# Fitting a minibinder to the strands of CheD

An exposed protein strand poses a mixed chemical problem. Its backbone offers hydrogen bonds, its hydrophobic side chains favor burial, and its charged side chains need either water or a suitable partner. The site considered here, on the probable bacterial chemoreceptor glutamine deamidase CheD, combines these demands.

Target sequence: MHEAQAKESYRLEYHLKPGYVFFSPEPTLIYAVVGSAVMVCLWDGQKRYGGAAHFIYPKAPRREEATARYGNAAVSALIRLLIEEGSERAHLQAQIFGGGDPGPQEAGSLGLENVRIAREVLQREGIPVSSEDTGGSLGRKLIYKTDTNEVMVLKVDRLRREDWFPYGA

Starting minibinder, 71 residues: MKRFKVGIDSPAMDFFKPRLKLFGVEGALKPSNYAIIEIDEKKEFIIYTLFIYRKSTGEKLVLQIVRPPKQ

Backbone model:
């Protein structure tokens, strides 16, 4: 029988750059690196698929500037992508990662504001946040498995230059 | 949340090694490492935290895996 072999050959991989949102109904490994940036993973537990948004600033100051670099726009766009694919809000759940401050000095950081806007948008849309790993001083290398809703987080005490730019040229 | 410290036995090696491979650090896993397993009180997620010290660089690595307990 051929079931297991065929399934493993179809896993997609996607490197999610800052300021981008990604969704596919196909099982995908989504890779990202975040410091003060945030990745929101959004999963439809009924259809068993998901996507992610990677943003670096909390709230866009004006609607015409609302690109996916801003959390309010990025998270909203991600939700819309799943709804357009046929998801129902009642089946969605989210996870939030990132928002760290790698320096020992400044409080009230960009990272914490990014986490706050992600929570705010998800709460406003009625989507539960089922888990978080946010804040702290470490950088995070993330891999999200969209079919199983598993997130793998590698925390490092120092991110290297190539870690910050894993997205290729 | 319920919390357990566990050693890296053969099933733990089979669980962590492929995931570390995705990050390109599979060689850092040793039987002397340990993990913490945390179970949400509502049993919605299990969190596995693996602590690795990369002797060659002095680097501390923490792999966290957040997954539902079943599909």

The binder's fourth strand pairs with the target backbone at Val151, Val153 and Lys155, while its first helix lies against nearby side chains. All structures here are predictions, and the binding outcomes are computed from them rather than measured. Each mutant is compared with the parent sequence, meaning the best design so far.

## 1. Arginine 19 to lysine

What happens when arginine 19, in the binder's first helix, changes to lysine?

Result: Computed binding goes down, and the replacement is dropped. Arg19 forms a salt bridge with target Glu150 and rests against target Met152, despite the like charge of target Lys145 nearby. Lysine keeps only the methionine contact, suggesting that positive charge is insufficient unless it reaches the glutamate.

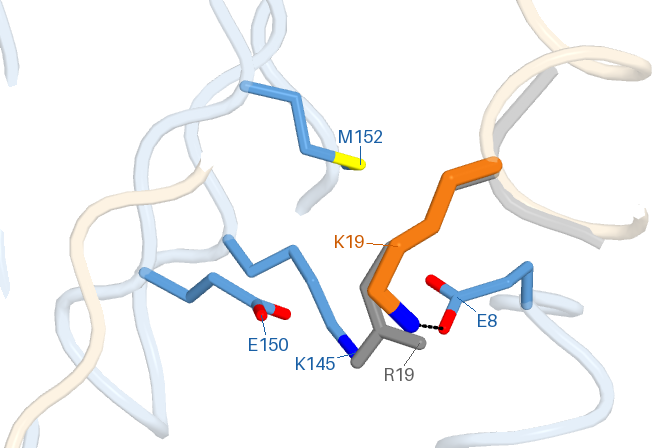
Arginine 19 (gray) to lysine (orange), with target Lys145, Glu150 and Met152 in blue. Throughout, dashed lines are the polar contacts of just the one model drawn; the text goes by what most predictions agree on, which may be fewer bonds.

## 2. Phenylalanine 45 to methionine

How does the binder respond to changing phenylalanine 45 to methionine in its third strand?

Result: Predicted binding is greatly improved, and this mutant becomes the parent sequence. Phe45 lies against target Gln95, Ser130 and Ser131. Met45 retains only Ser130, which binder Lys43 now touches too. A flexible chain may suit this polar surface better than a rigid ring, although the contacts alone do not explain so large a gain.

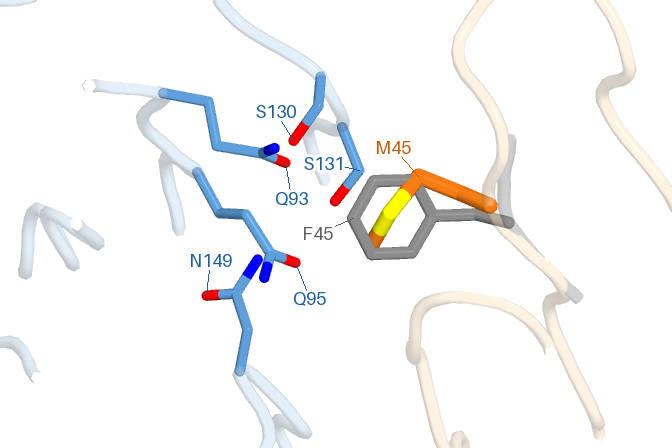
Phenylalanine 45 to methionine, beside target Gln95, Ser130 and Ser131.

## 3. Arginine 67 to histidine

What follows from changing arginine 67 to histidine in the binder's fourth strand?

Result: Computed binding goes down sharply, so arginine stays. Histidine still touches target Glu150, but a hydrogen bond replaces the salt bridge. The binder also shifts, and its Lys43 and Met45 leave target Ser130. Shorter and usually neutral, histidine is probably a poorer partner for the carboxylate.

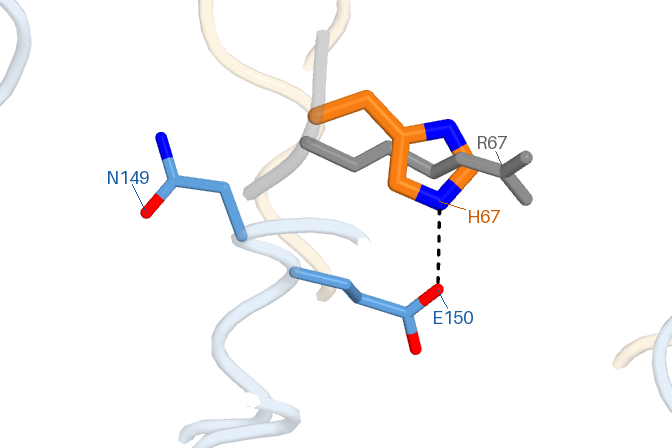
Arginine 67 to histidine, with target Asn149 and Glu150.

## 4. Glutamine 64 to leucine

On the same strand, what does changing glutamine 64 to leucine do?

Result: Predicted binding is essentially unchanged, and the parent sequence stands. Leucine preserves the backbone hydrogen bond to target Val153 and adds side-chain contact with target Val153 and Asp133. Any benefit from covering the valine may be offset by placing hydrocarbon beside a charge.

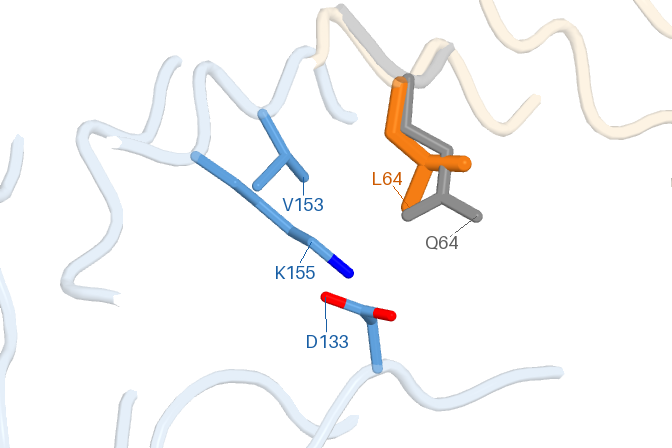
Glutamine 64 to leucine, near target Asp133, Val153 and Lys155.

## 5. Phenylalanine 4 to isoleucine

What is the effect of changing phenylalanine 4 to isoleucine in the binder's first strand?

Result: Computed binding stays about level, and the replacement is not kept. Neither side chain makes a lasting contact with the target, which fits the lack of effect.

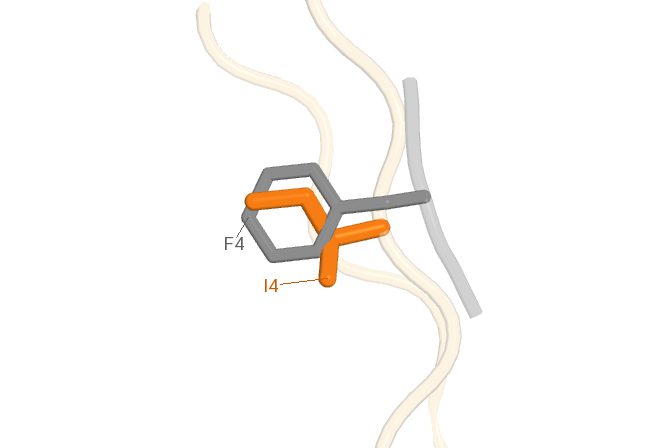
Phenylalanine 4 to isoleucine, with no target residue close enough to draw.

## 6. Phenylalanine 23 to tryptophan

In the binder's first helix, how does phenylalanine 23 to tryptophan fare?

Result: Predicted binding is greatly reduced, and phenylalanine remains. Phe23 sits against target Lys141, Ile143, Met152 and Leu154, a largely hydrophobic patch. Tryptophan keeps these neighbors and adds target Leu142, but binder Arg67 loses its salt bridge to target Glu150. Accommodating the larger ring may disturb the interface elsewhere.

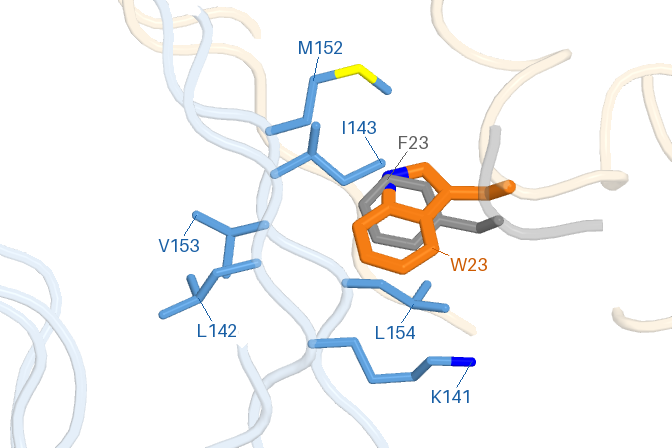
Phenylalanine 23 to tryptophan, among target Lys141, Leu142, Ile143, Met152 and Leu154.

## 7. Arginine 19 to tyrosine

What happens when the same helix carries arginine 19 to tyrosine?

Result: There is little change in computed binding, so the parent sequence keeps arginine. Tyrosine maintains contact with target Met152 and exchanges the salt bridge to target Glu150 for a hydrogen bond. It also removes the like charge near target Lys145. Taken with the lysine mutant, this suggests that a polar link to the glutamate matters more here than charge.

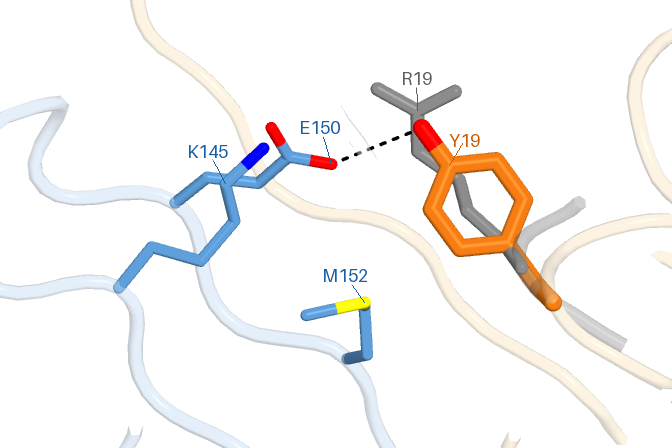
Arginine 19 to tyrosine, with target Lys145, Glu150 and Met152.

## 8. Phenylalanine 23 to valine

How does changing phenylalanine 23 to valine in that helix affect the prediction?

Result: Computed binding goes down, and valine is discarded. It touches target Ile143 and makes a backbone hydrogen bond to target Lys141, but lacks the ring's contacts with target Met152 and Leu154. The binder moves, and its Leu22 leaves target Ile143. Valine is probably too small to cover the patch.

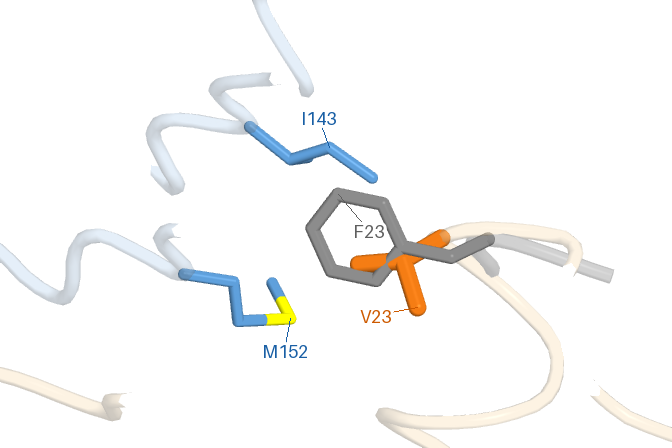
Phenylalanine 23 to valine near target Ile143 and Met152, with the old binder superimposed on the new pose.

## 9. Valine 66 to tryptophan

What comes of changing valine 66 to tryptophan in the binder's fourth strand?

Result: Predicted binding is about the same, leaving the parent sequence in place. The backbone hydrogen bond to target Val151 persists, and the ring adds contact with target Phe97, Ser131, Glu132 and Asp133. Meanwhile, binder Met45 trades target Ser130 for Gln95 and Ser131, and binder Leu22 and Lys43 lose contacts. Gains and losses may cancel.

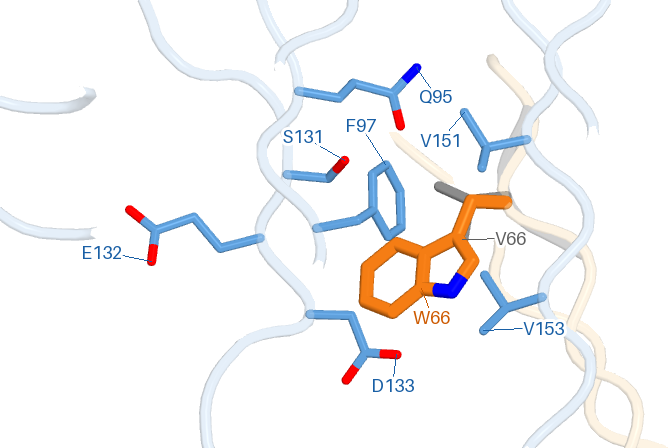
Valine 66 to tryptophan, beside target Phe97, Ser131, Glu132 and Asp133.

## 10. Isoleucine 65 to arginine

One position earlier, what does isoleucine 65 to arginine do?

Result: Computed binding goes far down, so isoleucine is retained. Ile65 rests against target Glu150. Arg65 adds a salt bridge to that glutamate, but binder Arg67 loses its own and the binder changes position. The arginines appear to compete for the same partner.

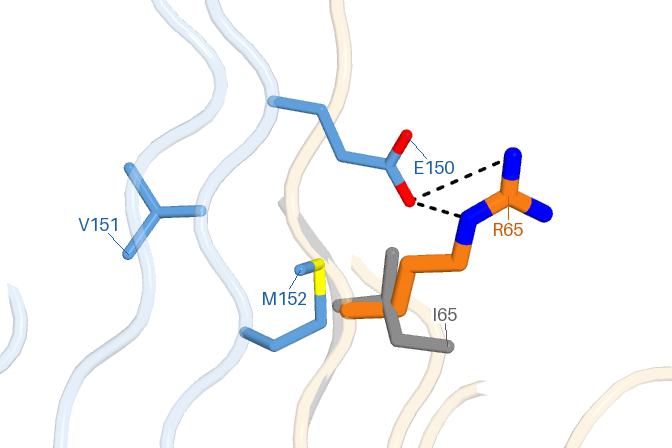
Isoleucine 65 to arginine, with target Glu150, Val151 and Met152.

## 11. Phenylalanine 23 to aspartate

Back in the first helix, what follows from phenylalanine 23 to aspartate?

Result: Predicted binding is severely reduced, and the mutant is set aside. Aspartate only grazes target Lys141 and Leu154, giving up target Ile143 and Met152. A short, charged side chain is costly to bury and probably cannot replace the ring's hydrophobic cover.

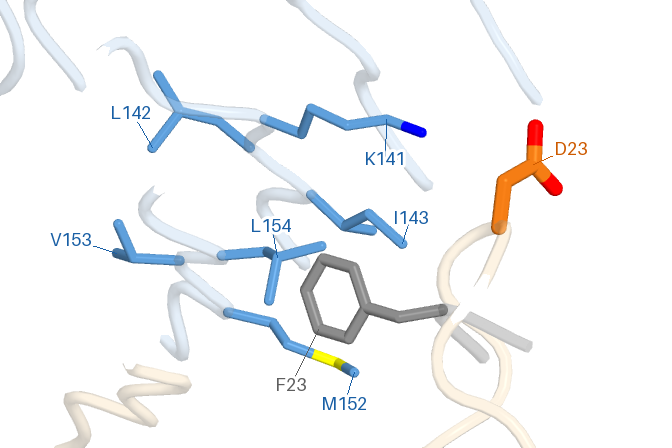
Phenylalanine 23 to aspartate, near target Lys141, Ile143, Met152 and Leu154.

## 12. Leucine 22 to valine

How does the neighboring replacement, leucine 22 to valine, turn out?

Result: Computed binding goes down, and leucine stays. Leu22 spans target Ile143 and Met152, whereas valine reaches only the isoleucine. The shorter reach likely explains the loss, which occurs despite a new salt bridge between binder Glu59 and target Arg160.

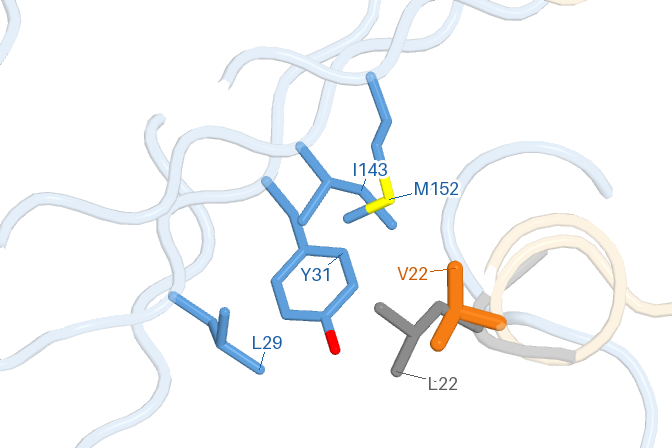
Leucine 22 to valine, with target Leu29, Tyr31, Ile143 and Met152.

## 13. Phenylalanine 23 to histidine

What is the outcome of phenylalanine 23 to histidine in the same helix?

Result: Predicted binding is reduced, so the parent sequence holds. Histidine keeps phenylalanine's neighbors, adds target Leu142 and forms a hydrogen bond to the backbone of target Met152. However, binder Leu22 loses contact with target Ile143. A polar ring seems less suited to this hydrophobic patch, even with the added bond.

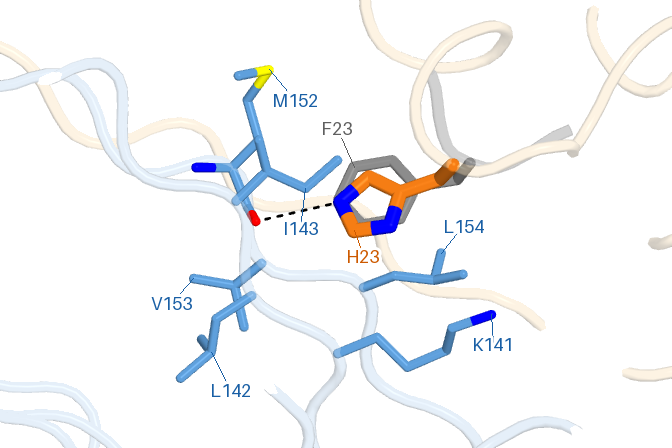
Phenylalanine 23 to histidine, among target Lys141, Leu142, Ile143, Met152 and Leu154.

## 14. Leucine 63 to tyrosine

In the binder's fourth strand, what happens on changing leucine 63 to tyrosine?

Result: Computed binding goes down steeply, and tyrosine is dropped. Leu63 only brushes target Val153 and Leu154. Tyrosine lies against both and target Met152, while binder Lys43 leaves target Ser130. The added contacts do not explain the loss, though crowding is possible.

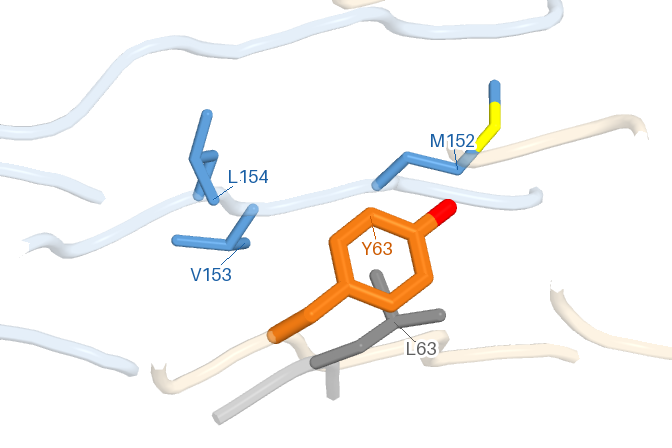
Leucine 63 to tyrosine, beside target Met152, Val153 and Leu154.

## 15. Valine 66 to asparagine

Farther along that strand, how does valine 66 to asparagine fare?

Result: Computed binding goes up, and this mutant, which also carries Met45, becomes the parent sequence. Asparagine keeps the backbone bond to target Val151, touches target Phe97 and forms a hydrogen bond to target Ser131. Binder Met45 and Gln64 gain contact with target Ser131 and Asp133, respectively. Since tryptophan also reaches the phenylalanine without a net benefit, asparagine's compact size and hydrogen bond may make the difference.

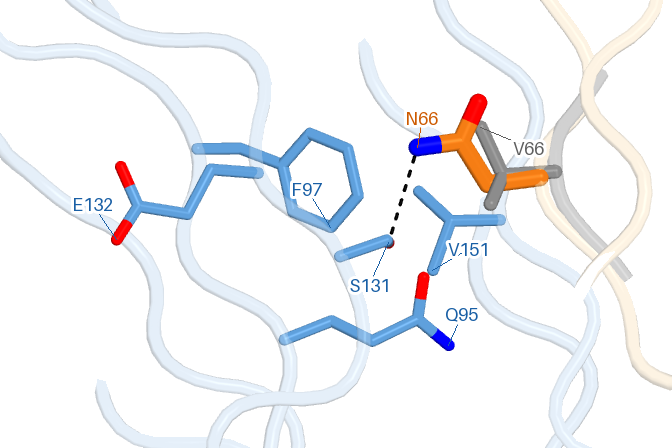
Valine 66 to asparagine, with target Phe97, Ser131 and Val151.

## 16. Arginine 67 to histidine

With binder Asn66 now next door, what does arginine 67 to histidine do?

Result: Predicted binding is again greatly reduced, and arginine is kept. The salt bridge to target Glu150 gives way to a hydrogen bond. Binder Met45 leaves target Ser130 and Ser131, and binder Pro68 leaves target Trp43. A large loss in both backgrounds supports a role for the charged pair.

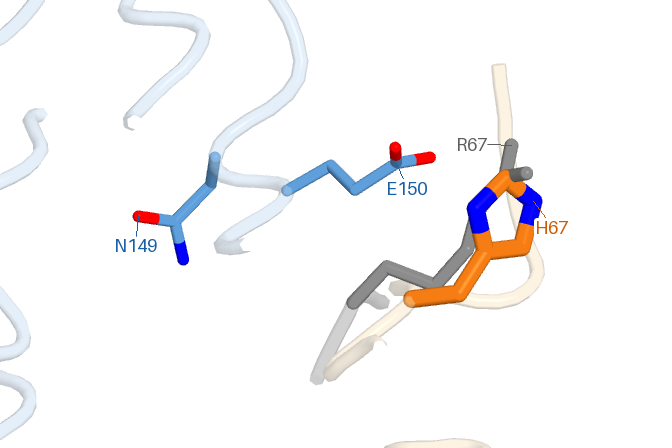
Arginine 67 to histidine, near target Asn149 and Glu150.

## What this target wants from a binder

The best design combines phenylalanine 45 to methionine with valine 66 to asparagine. Its predicted binding is greatly improved over the start, and its interface is modelled with confidence.

Final sequence: MKRFKVGIDSPAMDFFKPRLKLFGVEGALKPSNYAIIEIDEKKEMIIYTLFIYRKSTGEKLVLQINRPPKQ

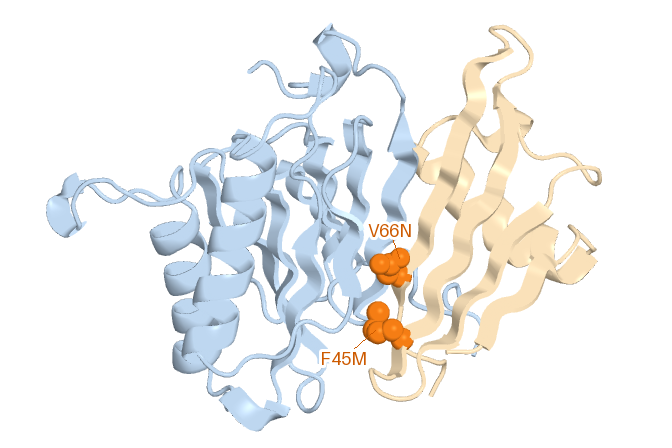
The final complex, with the target pale blue, the binder pale orange and the side chains that differ from the start as orange spheres.

The predictions favor a binder strand whose positions 62, 64 and 66 pair with the backbone of target Lys155, Val153 and Val151. Beside it, binder Leu22 and Phe23 cover the hydrophobic patch around target Ile143 and Met152. Leucine outperforms the shorter valine at 22, and phenylalanine outperforms the larger, smaller and more polar alternatives tried at 23.

Around target Glu150, the predictions favor arginine at binder position 67: every mutant that loses this salt bridge shows a large drop in computed binding. Binder position 19 accepts arginine or tyrosine, both of which reach the same glutamate. Near target Ser130 and Ser131, the preferred binder residues are flexible methionine at 45 and small, polar asparagine at 66.

The predictions argue against lysine at binder position 19, tyrosine at 63 and a potentially competing arginine at 65. Added contact alone is a poor guide at this site, because a new interaction can come at the expense of an existing one.